# A minibinder against a Blastococcus ANTAR domain-containing protein

The target was an ANTAR domain-containing protein from Blastococcus, or possibly one domain of it: MVDPTGASEDEVAQLRRELGMVTRQAAHLERALASNRRIGVAVGIVMERHKVTADDAFGVLVKLSMERNEKLRDVAERIVGTGELPRPG

The starting design was a 73-residue minibinder: GKEIVKALAMAEARLKQIQVLAEKAIIILERPKPSEGRPKEVKIIKKILEEMRKLLEEAEKLFKKMEEMEEED

Predicted structure:
């Protein structure tokens, strides 16, 4: 007598595939957010170096981004990586 | 500025919760299979996936909001 345990295994296989899909989508988004996490760190560096509020520090990053035609996250990554602010002139 | 940092933290929290839920689901799926199948485990995994999808949608919405803030820069 054959029991339809194959249908249960089909459900498990489908759930494994769905779990994998959601996990991969989350991993992709996490990589994108990792660059944006550095924005928060860079804001903290600017806040401390210039003794300004977070909003003012964010404005400094925005201005640098516009002046250099760079994405904000790329400006932030450079500041975090060097620990230094570019000098305006 | 403070809004982007907050949105980032909220999105990262959702993604961390997805990782925790995924680990729980994997542990359940790695258990030895009884001959009767896994009706309880299947139900638990379906609930976990539903929660993971909800968290992912929330994180994607927060990420889109952060992109909109960056474009206004």
């Amino acid at each position: 007598m054959v029991d339809p345990t194959g249908a249960s295994e089909d459900e498990v296989a489908q759930l494994r595939r769905e779990l994998g899909m959601v996990t991969r989508q989350a991993a992709h988004l996490e990589r994108a957010l990792a660059s944006n996490r550095r924005i928060g760190v860079a804001v903290g560096i600017v806040m401390e170096r210039h003794k300004v509020t977070a909003d003012d520090a964010f404005g400094v990053l925005v201005k640098l981004s516009m002046e250099r035609n760079e994405k904000l996250r790329d400006v932030a990554e450079r500041i975090v990586g060097t620990g230094e602010l570019p000098r305006p002139g | 500025g403070k809004e982007i940092v907050k949105a980032l933290a909220m999105a990262e929290a959702r993604l961390k919760q997805i990782q925790v839920l995924a680990e729980k689901a994997i542990i359940i799926l790695e258990r030895p299979k009884p001959s009767e199948g896994r009706p309880k485990e299947v139900k638990i995994i379906k609930k976990i996936l539903e929660e993971m999808r909800k968290l992912l949608e929330e994180a994607e919405k927060l990420f889109k909001k952060m992109e909109e803030m960056e474009e206004e820069d």

The site ran along a helical stretch of the target, where the nonpolar Leu15, Leu19, Val22, Ala26, Leu29 and Leu33 lay among charged residues. It continued past Asn36 and Arg37 to a patch containing Ile39, Phe58 and Val62. Both binder helices lay against this surface, with their connecting loop near target Glu9 and the chain ends at the patch. All structures and binding outcomes here were predicted by computer, and none came from an assay. Each mutant was built on and compared with the baseline, the best design up to that point.

(1) A11I/D73F changed binder Ala11, which touched target Leu33, and the binder's terminal Asp73, which touched target Val62. The mutant ranked higher and became the baseline. Ile11 kept the same partner, while Phe73 spread over target Phe58, Val62 and Leu72. Binder Lys2 also gained a salt bridge to target Asp55. Covering the nonpolar patch plausibly helped, although neither mutation was tested alone.

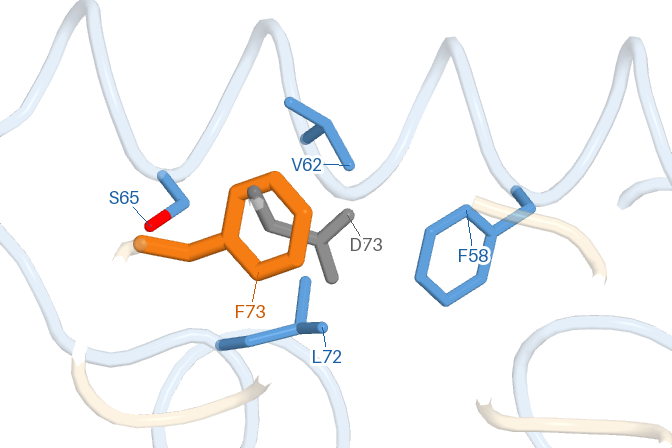
D73F beside target Phe58, Val62 and Leu72, with the old side chain gray, the new one orange and target residues blue. Here and below, any dashes link polar atoms that lie close in one sampled model; the discussion ignores those that don't recur across predictions.

(2) I4W/L15W/V42A replaced binder Ile4, on target Phe58; binder Leu15, on target Ala26, Leu29 and Glu30; and binder Val42, on target Glu11 and Leu15. Predicted affinity was about the same, and the baseline stood. Trp4 added target Asn36 and Ile39, and Trp15 traded target Ala26 for Leu33, but Ala42 only grazed the surface. Gains and losses in packing may have cancelled.

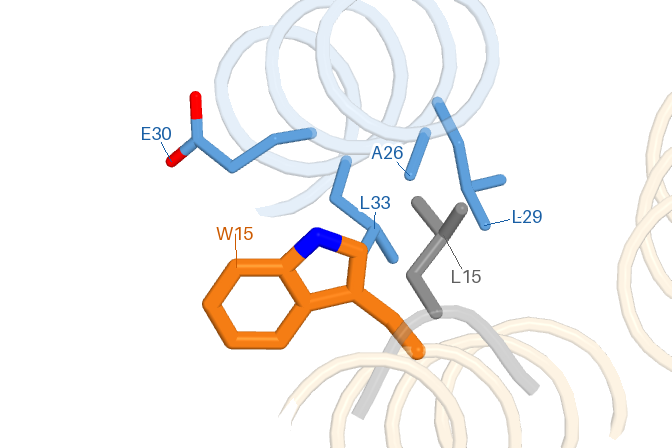
L15W beside target Ala26, Leu29, Glu30 and Leu33.

(3) G1S/E70L altered binder Gly1, which brushed target Phe58, and binder Glu70, which hydrogen-bonded to target Asn36 and touched Ile39. The pair was computed to be neutral and was not kept. Ser1 hydrogen-bonded to target Asp55, and Leu70 lay against target Asn36 and Ile39. Binder Glu67 took over the bond to Asn36, while the Lys2 salt bridge disappeared, suggesting an even exchange.

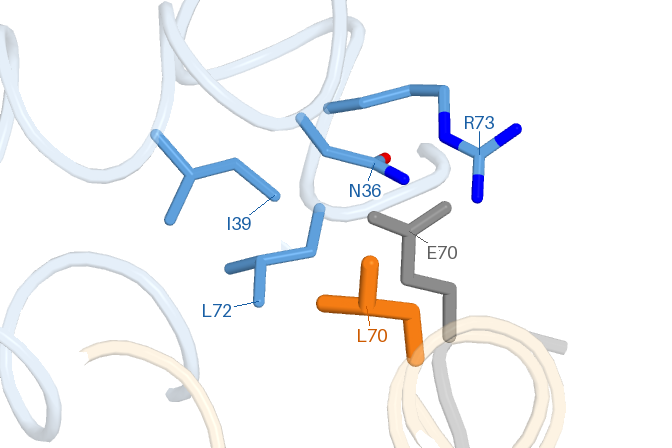
E70L with target Asn36, Ile39, Leu72 and Arg73.

(4) L29K/K46A changed binder Leu29, which met target Arg16 through packing and a backbone hydrogen bond, and binder Lys46, which paired with target Glu11 and touched Leu15. Predicted affinity was lower, and the mutant was dropped. Lys29 touched target Val12 and Arg16 without the hydrogen bond, and Ala46 could not form the salt bridge. Either loss, or the new positive charge beside Arg16, could have been responsible.

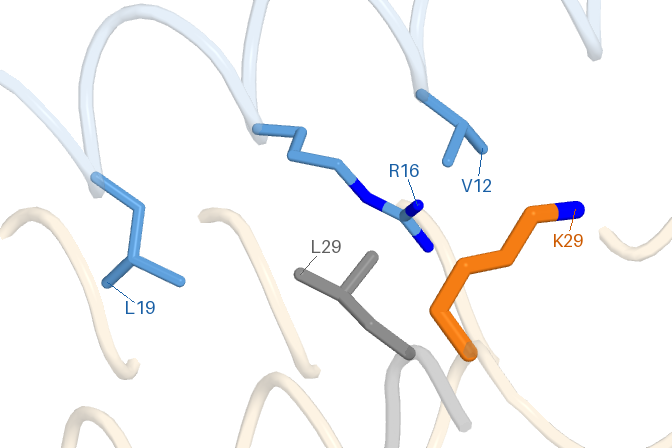
L29K with target Val12, Arg16 and Leu19.

(5) I4F/V5L/I26K replaced three residues of the binder's first helix: Ile4, on target Phe58; Val5, without a stable partner; and Ile26, at the edge of target Leu19. The combination was computed to be favorable and was carried forward. Phe4 contacted target Asn36, Ile39 and Phe58, Leu5 just reached target Gly40, Val43 and Ala54, and Lys26 stayed peripheral. Fuller coverage of the patch was a likely reason, although Trp4 had reached the same partners as Phe4 in mutant 2 without a net gain.

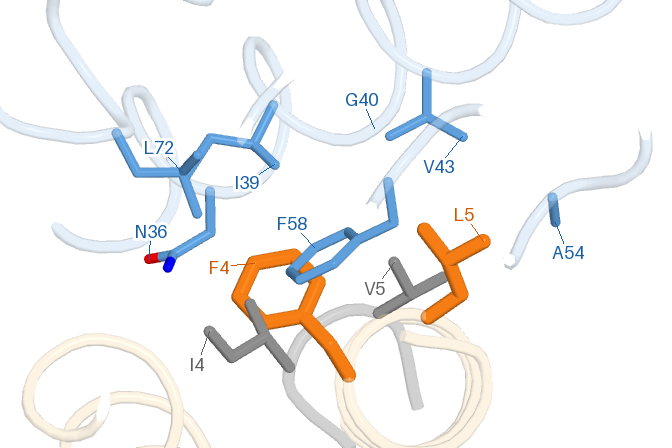
I4F and V5L with target Asn36, Ile39, Val43, Ala54 and Phe58.

(6) G1V/K33H/M66Y changed binder Gly1, near target Asp55 and Phe58; binder Lys33, reaching from the loop to target Thr5 and Glu9; and binder Met66, on target Asn36. The mutant ranked far lower and was discarded. Val1 settled against Asp55 and Phe58, but His33 held no lasting contact. Tyr66 stayed on Asn36, which lost its packing with binder Phe4 and its hydrogen bond to binder Glu70. Release of the loop and crowding around Asn36 may both have contributed.

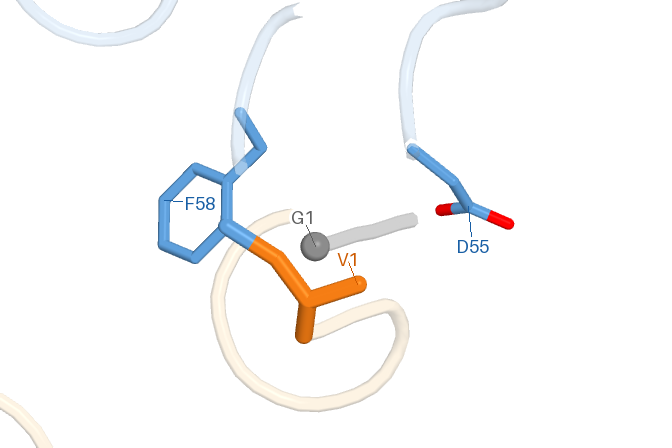
G1V beside target Asp55 and Phe58.

(7) K33E/I45V/M66Y again replaced binder Lys33 and Met66, on target Thr5/Glu9 and Asn36 respectively, and shortened binder Ile45, on target Leu15. This set was predicted to be damaging and was not retained. Val45 kept its contact, but Glu33 had none, perhaps because target Glu9 repelled it. Tyr66 added target Leu33 and a hydrogen bond to the Asn36 backbone, yet binder Phe4 again lost Asn36. The parallels with mutant 6 cast suspicion on positions 33 and 66 without separating them.

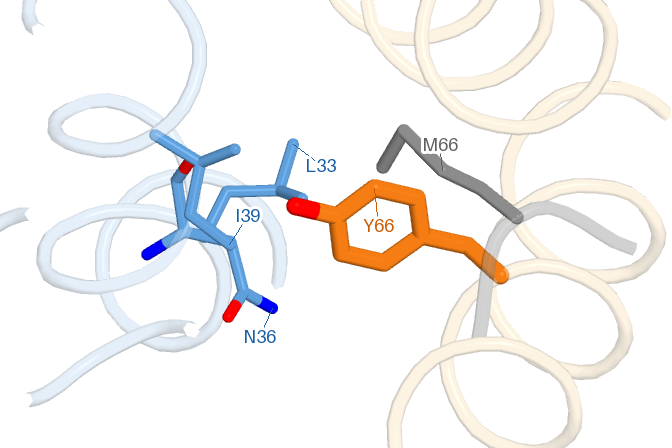
M66Y with target Leu33, Asn36 and Ile39.

(8) L8R/K33E/F63H combined the same loop mutation with changes to binder Leu8, on target Leu33, Asn36 and Arg37, and binder Phe63, on target Leu29, Ala32 and Leu33. It ranked lower, leaving the baseline in place. Arg8 brought positive charge close to target Arg37, His63 retained only target Leu29, and Glu33 made only glancing contact. Binder Phe4 lost target Asn36 here too, without Tyr66. Charge repulsion and thinner nonpolar packing were plausible costs.

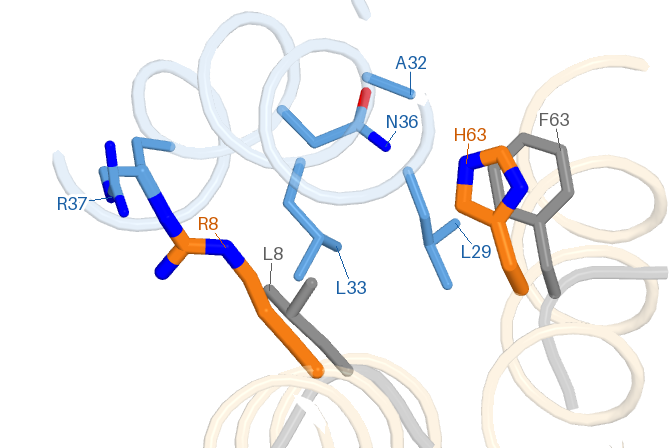
L8R and F63H with target Leu29, Ala32, Leu33, Asn36 and Arg37.

(9) G1S/E70L/F73L altered binder Gly1, near target Asp55 and Phe58; binder Glu70, now bonded to target Asn36 and Arg73; and binder Phe73, on target Phe58 and Val62. The mutant was predicted to be advantageous and became the baseline. Ser1, Leu70 and Leu73 rested on target Phe58, Ile39 and Val62 respectively, while binder Glu67 assumed the polar bonds to Asn36 and Arg73. This handover may have allowed nonpolar packing at little cost. The neutral result of mutant 3 hinted at a role for F73L, but the baseline had changed in between.

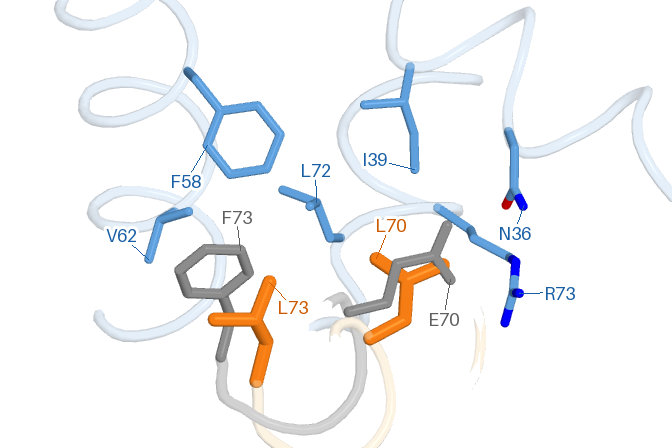
E70L and F73L with target Asn36, Ile39, Phe58, Val62 and Arg73.

(10) E30D/E60Q/E72A replaced three binder glutamates, of which only Glu60 approached the target, skimming its Leu29. The ranking was essentially unchanged, and the baseline was kept. Asp30 formed a salt bridge with target Arg16, while Gln60 stayed marginal and Ala72 unengaged. An exposed ion pair competes with water, which may explain the lack of benefit.

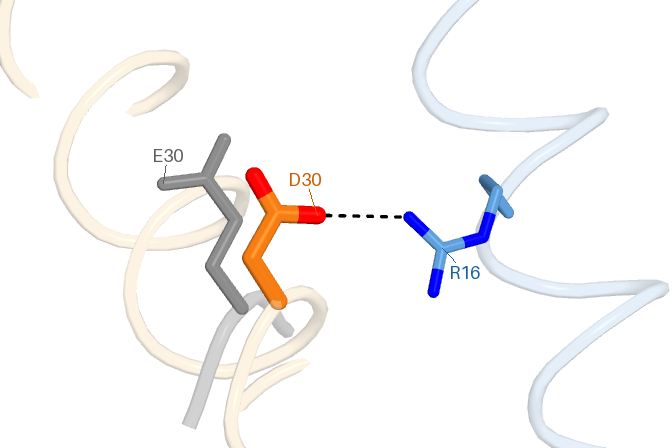
E30D beside target Arg16.

(11) A9G/E30D/E60Q repeated two of those peripheral mutations and changed binder Ala9, which had no persistent target contact. The set was predicted to be tolerated, without a gain, and was not adopted. Asp30 again paired with target Arg16, and Gly9 stayed out of the interface. Glycine often destabilizes helices, but no net penalty appeared here.

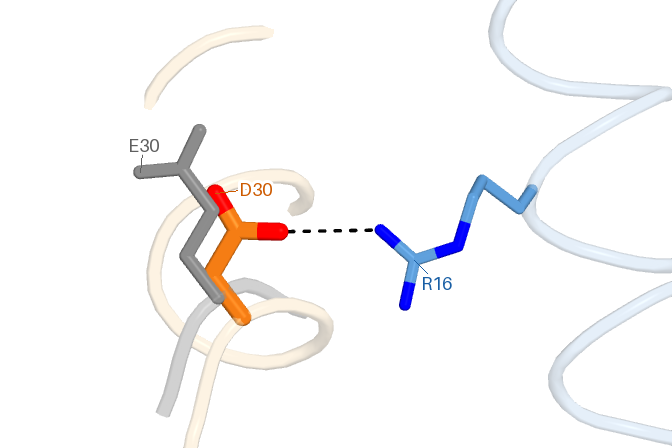
E30D and the target's Arg16.

(12) L8E/L49R/A59Y changed binder Leu8, on target Leu33, Asn36 and Arg37; binder Leu49, on target Glu18 and Leu19; and binder Ala59, just within reach of target Leu29. The mutant was computed to be strongly unfavorable and was rejected. It could not be placed reliably on the target, so its contacts were unknown. Charging two interface leucines may have disrupted packing, and the bulky tyrosine may have added strain.

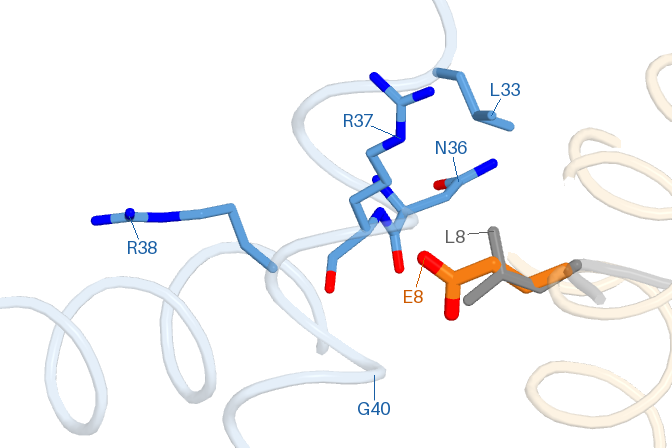
L8E, laid onto the baseline's pose, with target Leu33, Asn36, Arg37 and Arg38.

(13) E30D/V42I altered the binder's unengaged Glu30 and its Val42, which lay on target Glu11 and Leu15. Predicted affinity hardly moved, and the baseline remained. Asp30 bridged to target Arg16 once more, and Ile42 extended to target Ser8 and Val12. The added contacts did not account for the flat result.

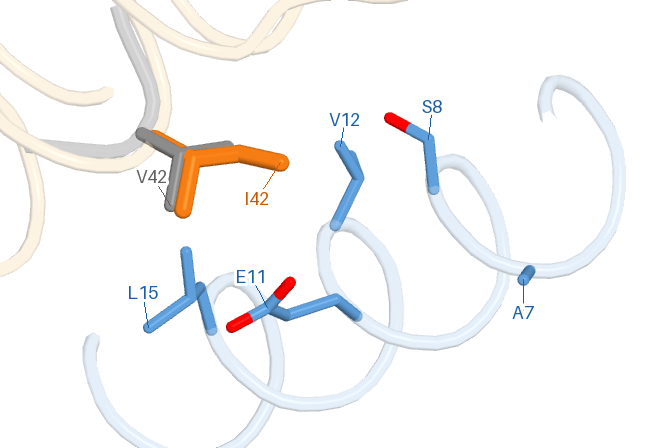
V42I with target Ser8, Glu11, Val12 and Leu15.

(14) A25V/R53E/E60Q changed binder Ala25, on target Leu19; binder Arg53, salt-bridged to target Glu18; and the marginal binder Glu60. The mutant ranked about level with the baseline and did not replace it. Val25 stayed on Leu19, while Glu53 faced the like charge of Glu18 but touched target Val22. Either the salt bridge mattered little or new packing offset its loss.

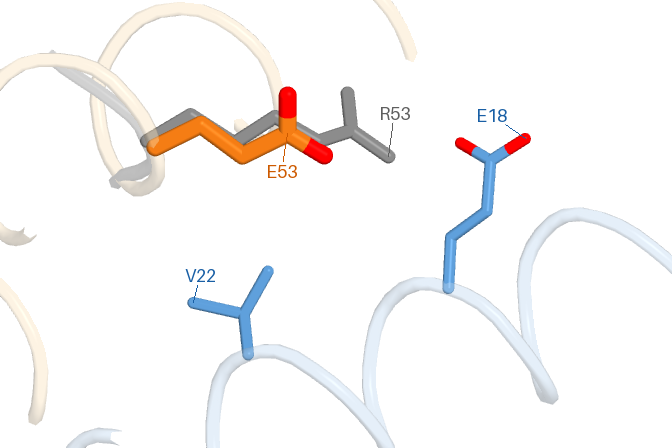
R53E beside target Glu18 and Val22.

(15) S1N/L8V/E67D replaced binder Ser1, on target Phe58; binder Leu8, on target Leu33, Asn36 and Arg37; and binder Glu67, bonded to target Asn36 and Arg73. Predicted affinity was lower, so the mutations were set aside. Asn1 kept its contact, but Val8 scarcely reached the target, and Asp67 kept the salt bridge while losing the hydrogen bond. Both shortened side chains preserved their chemistry, suggesting that reach mattered at one or both positions.

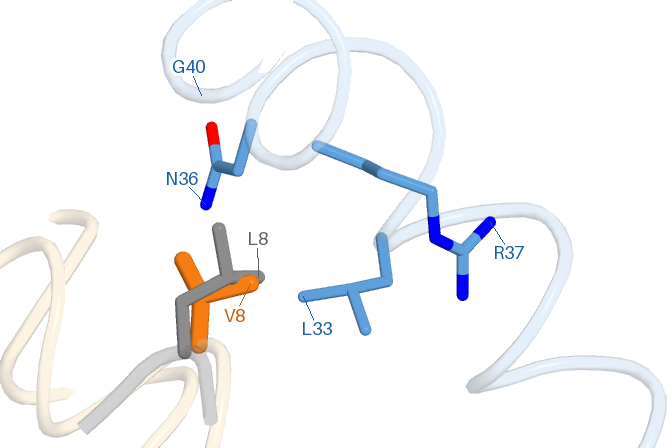
L8V with target Leu33, Asn36, Arg37 and Gly40.

(16) E67K/L73F reversed the charge of binder Glu67, the partner of target Asn36 and Arg73, and enlarged binder Leu73, on target Val62. The pair was computed to be unfavorable and was dropped. Phe73 regained target Phe58, but Lys67 found no stable partner. Loss of the Glu67 bonds offered the simplest explanation, though a cost from Phe73 would also fit mutant 9.

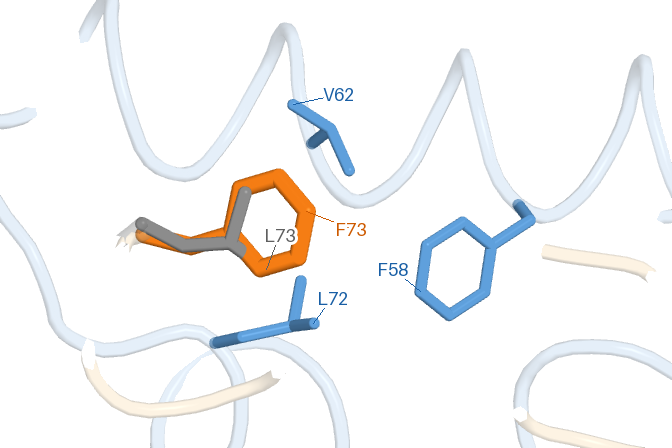
L73F with target Phe58, Val62 and Leu72.

(17) R53E/E60Q changed binder Arg53, paired with target Glu18, and binder Glu60, at the fringe of target Leu29. The mutations were predicted to be tolerated but brought no improvement, and the baseline stood. Glu53 again lay near Glu18 and touched target Val22, while Gln60 remained marginal. The match with mutant 14 suggested that A25V had not been masking a penalty.

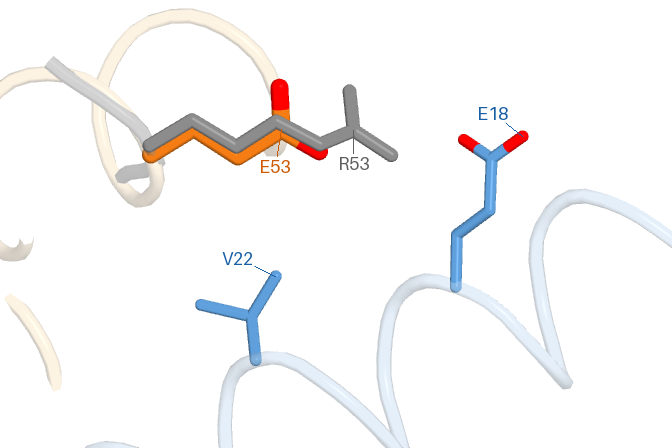
R53E and the target's Glu18 and Val22.

The best design overall was mutant 9, which ranked far higher than the start and carried G1S/I4F/V5L/A11I/I26K/E70L/D73L: SKEFLKALAMIEARLKQIQVLAEKAKIILERPKPSEGRPKEVKIIKKILEEMRKLLEEAEKLFKKMEEMLEEL

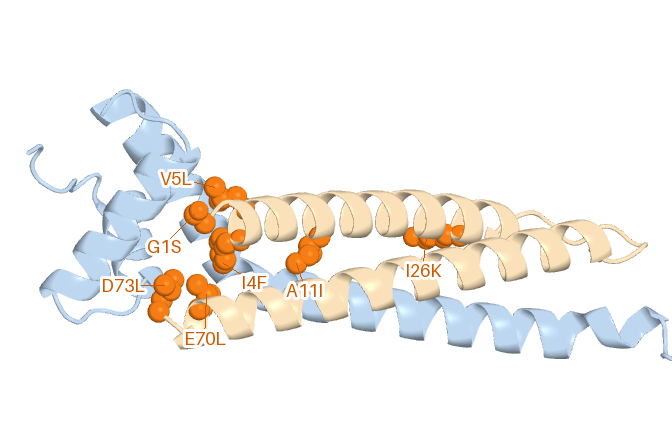
The final complex, with the target pale blue, the binder pale orange and side chains that differ from the start as orange spheres.

The predictions favored a continuous nonpolar face along the target's leucine-rich stretch, supplied by binder Leu8, Ile11, Leu15, Ile45, Leu49, Met52, Leu56 and Phe63. Every advance also included hydrophobic substitutions near the binder's ends, leaving Phe4, Leu5, Leu70 and Leu73 over target Ile39, Val43, Phe58 and Val62. The favored polar contacts were a glutamate at binder position 67 reaching target Asn36 and Arg73, a lysine at 46 facing target Glu11, and the backbone hydrogen bond between binder Leu29 and target Arg16. Salt bridges from binder positions 30 and 53 appeared optional.

The predictions disfavored binders with a charged or shorter residue at 8, arginine at 49, histidine at 63, tyrosine at 66, or lysine or aspartate at 67. Mutants replacing binder Lys33 also ranked lower, although that residue was not among the final contacts. Because mutations always came in groups, these preferences were firmer for the combinations than for any single side chain.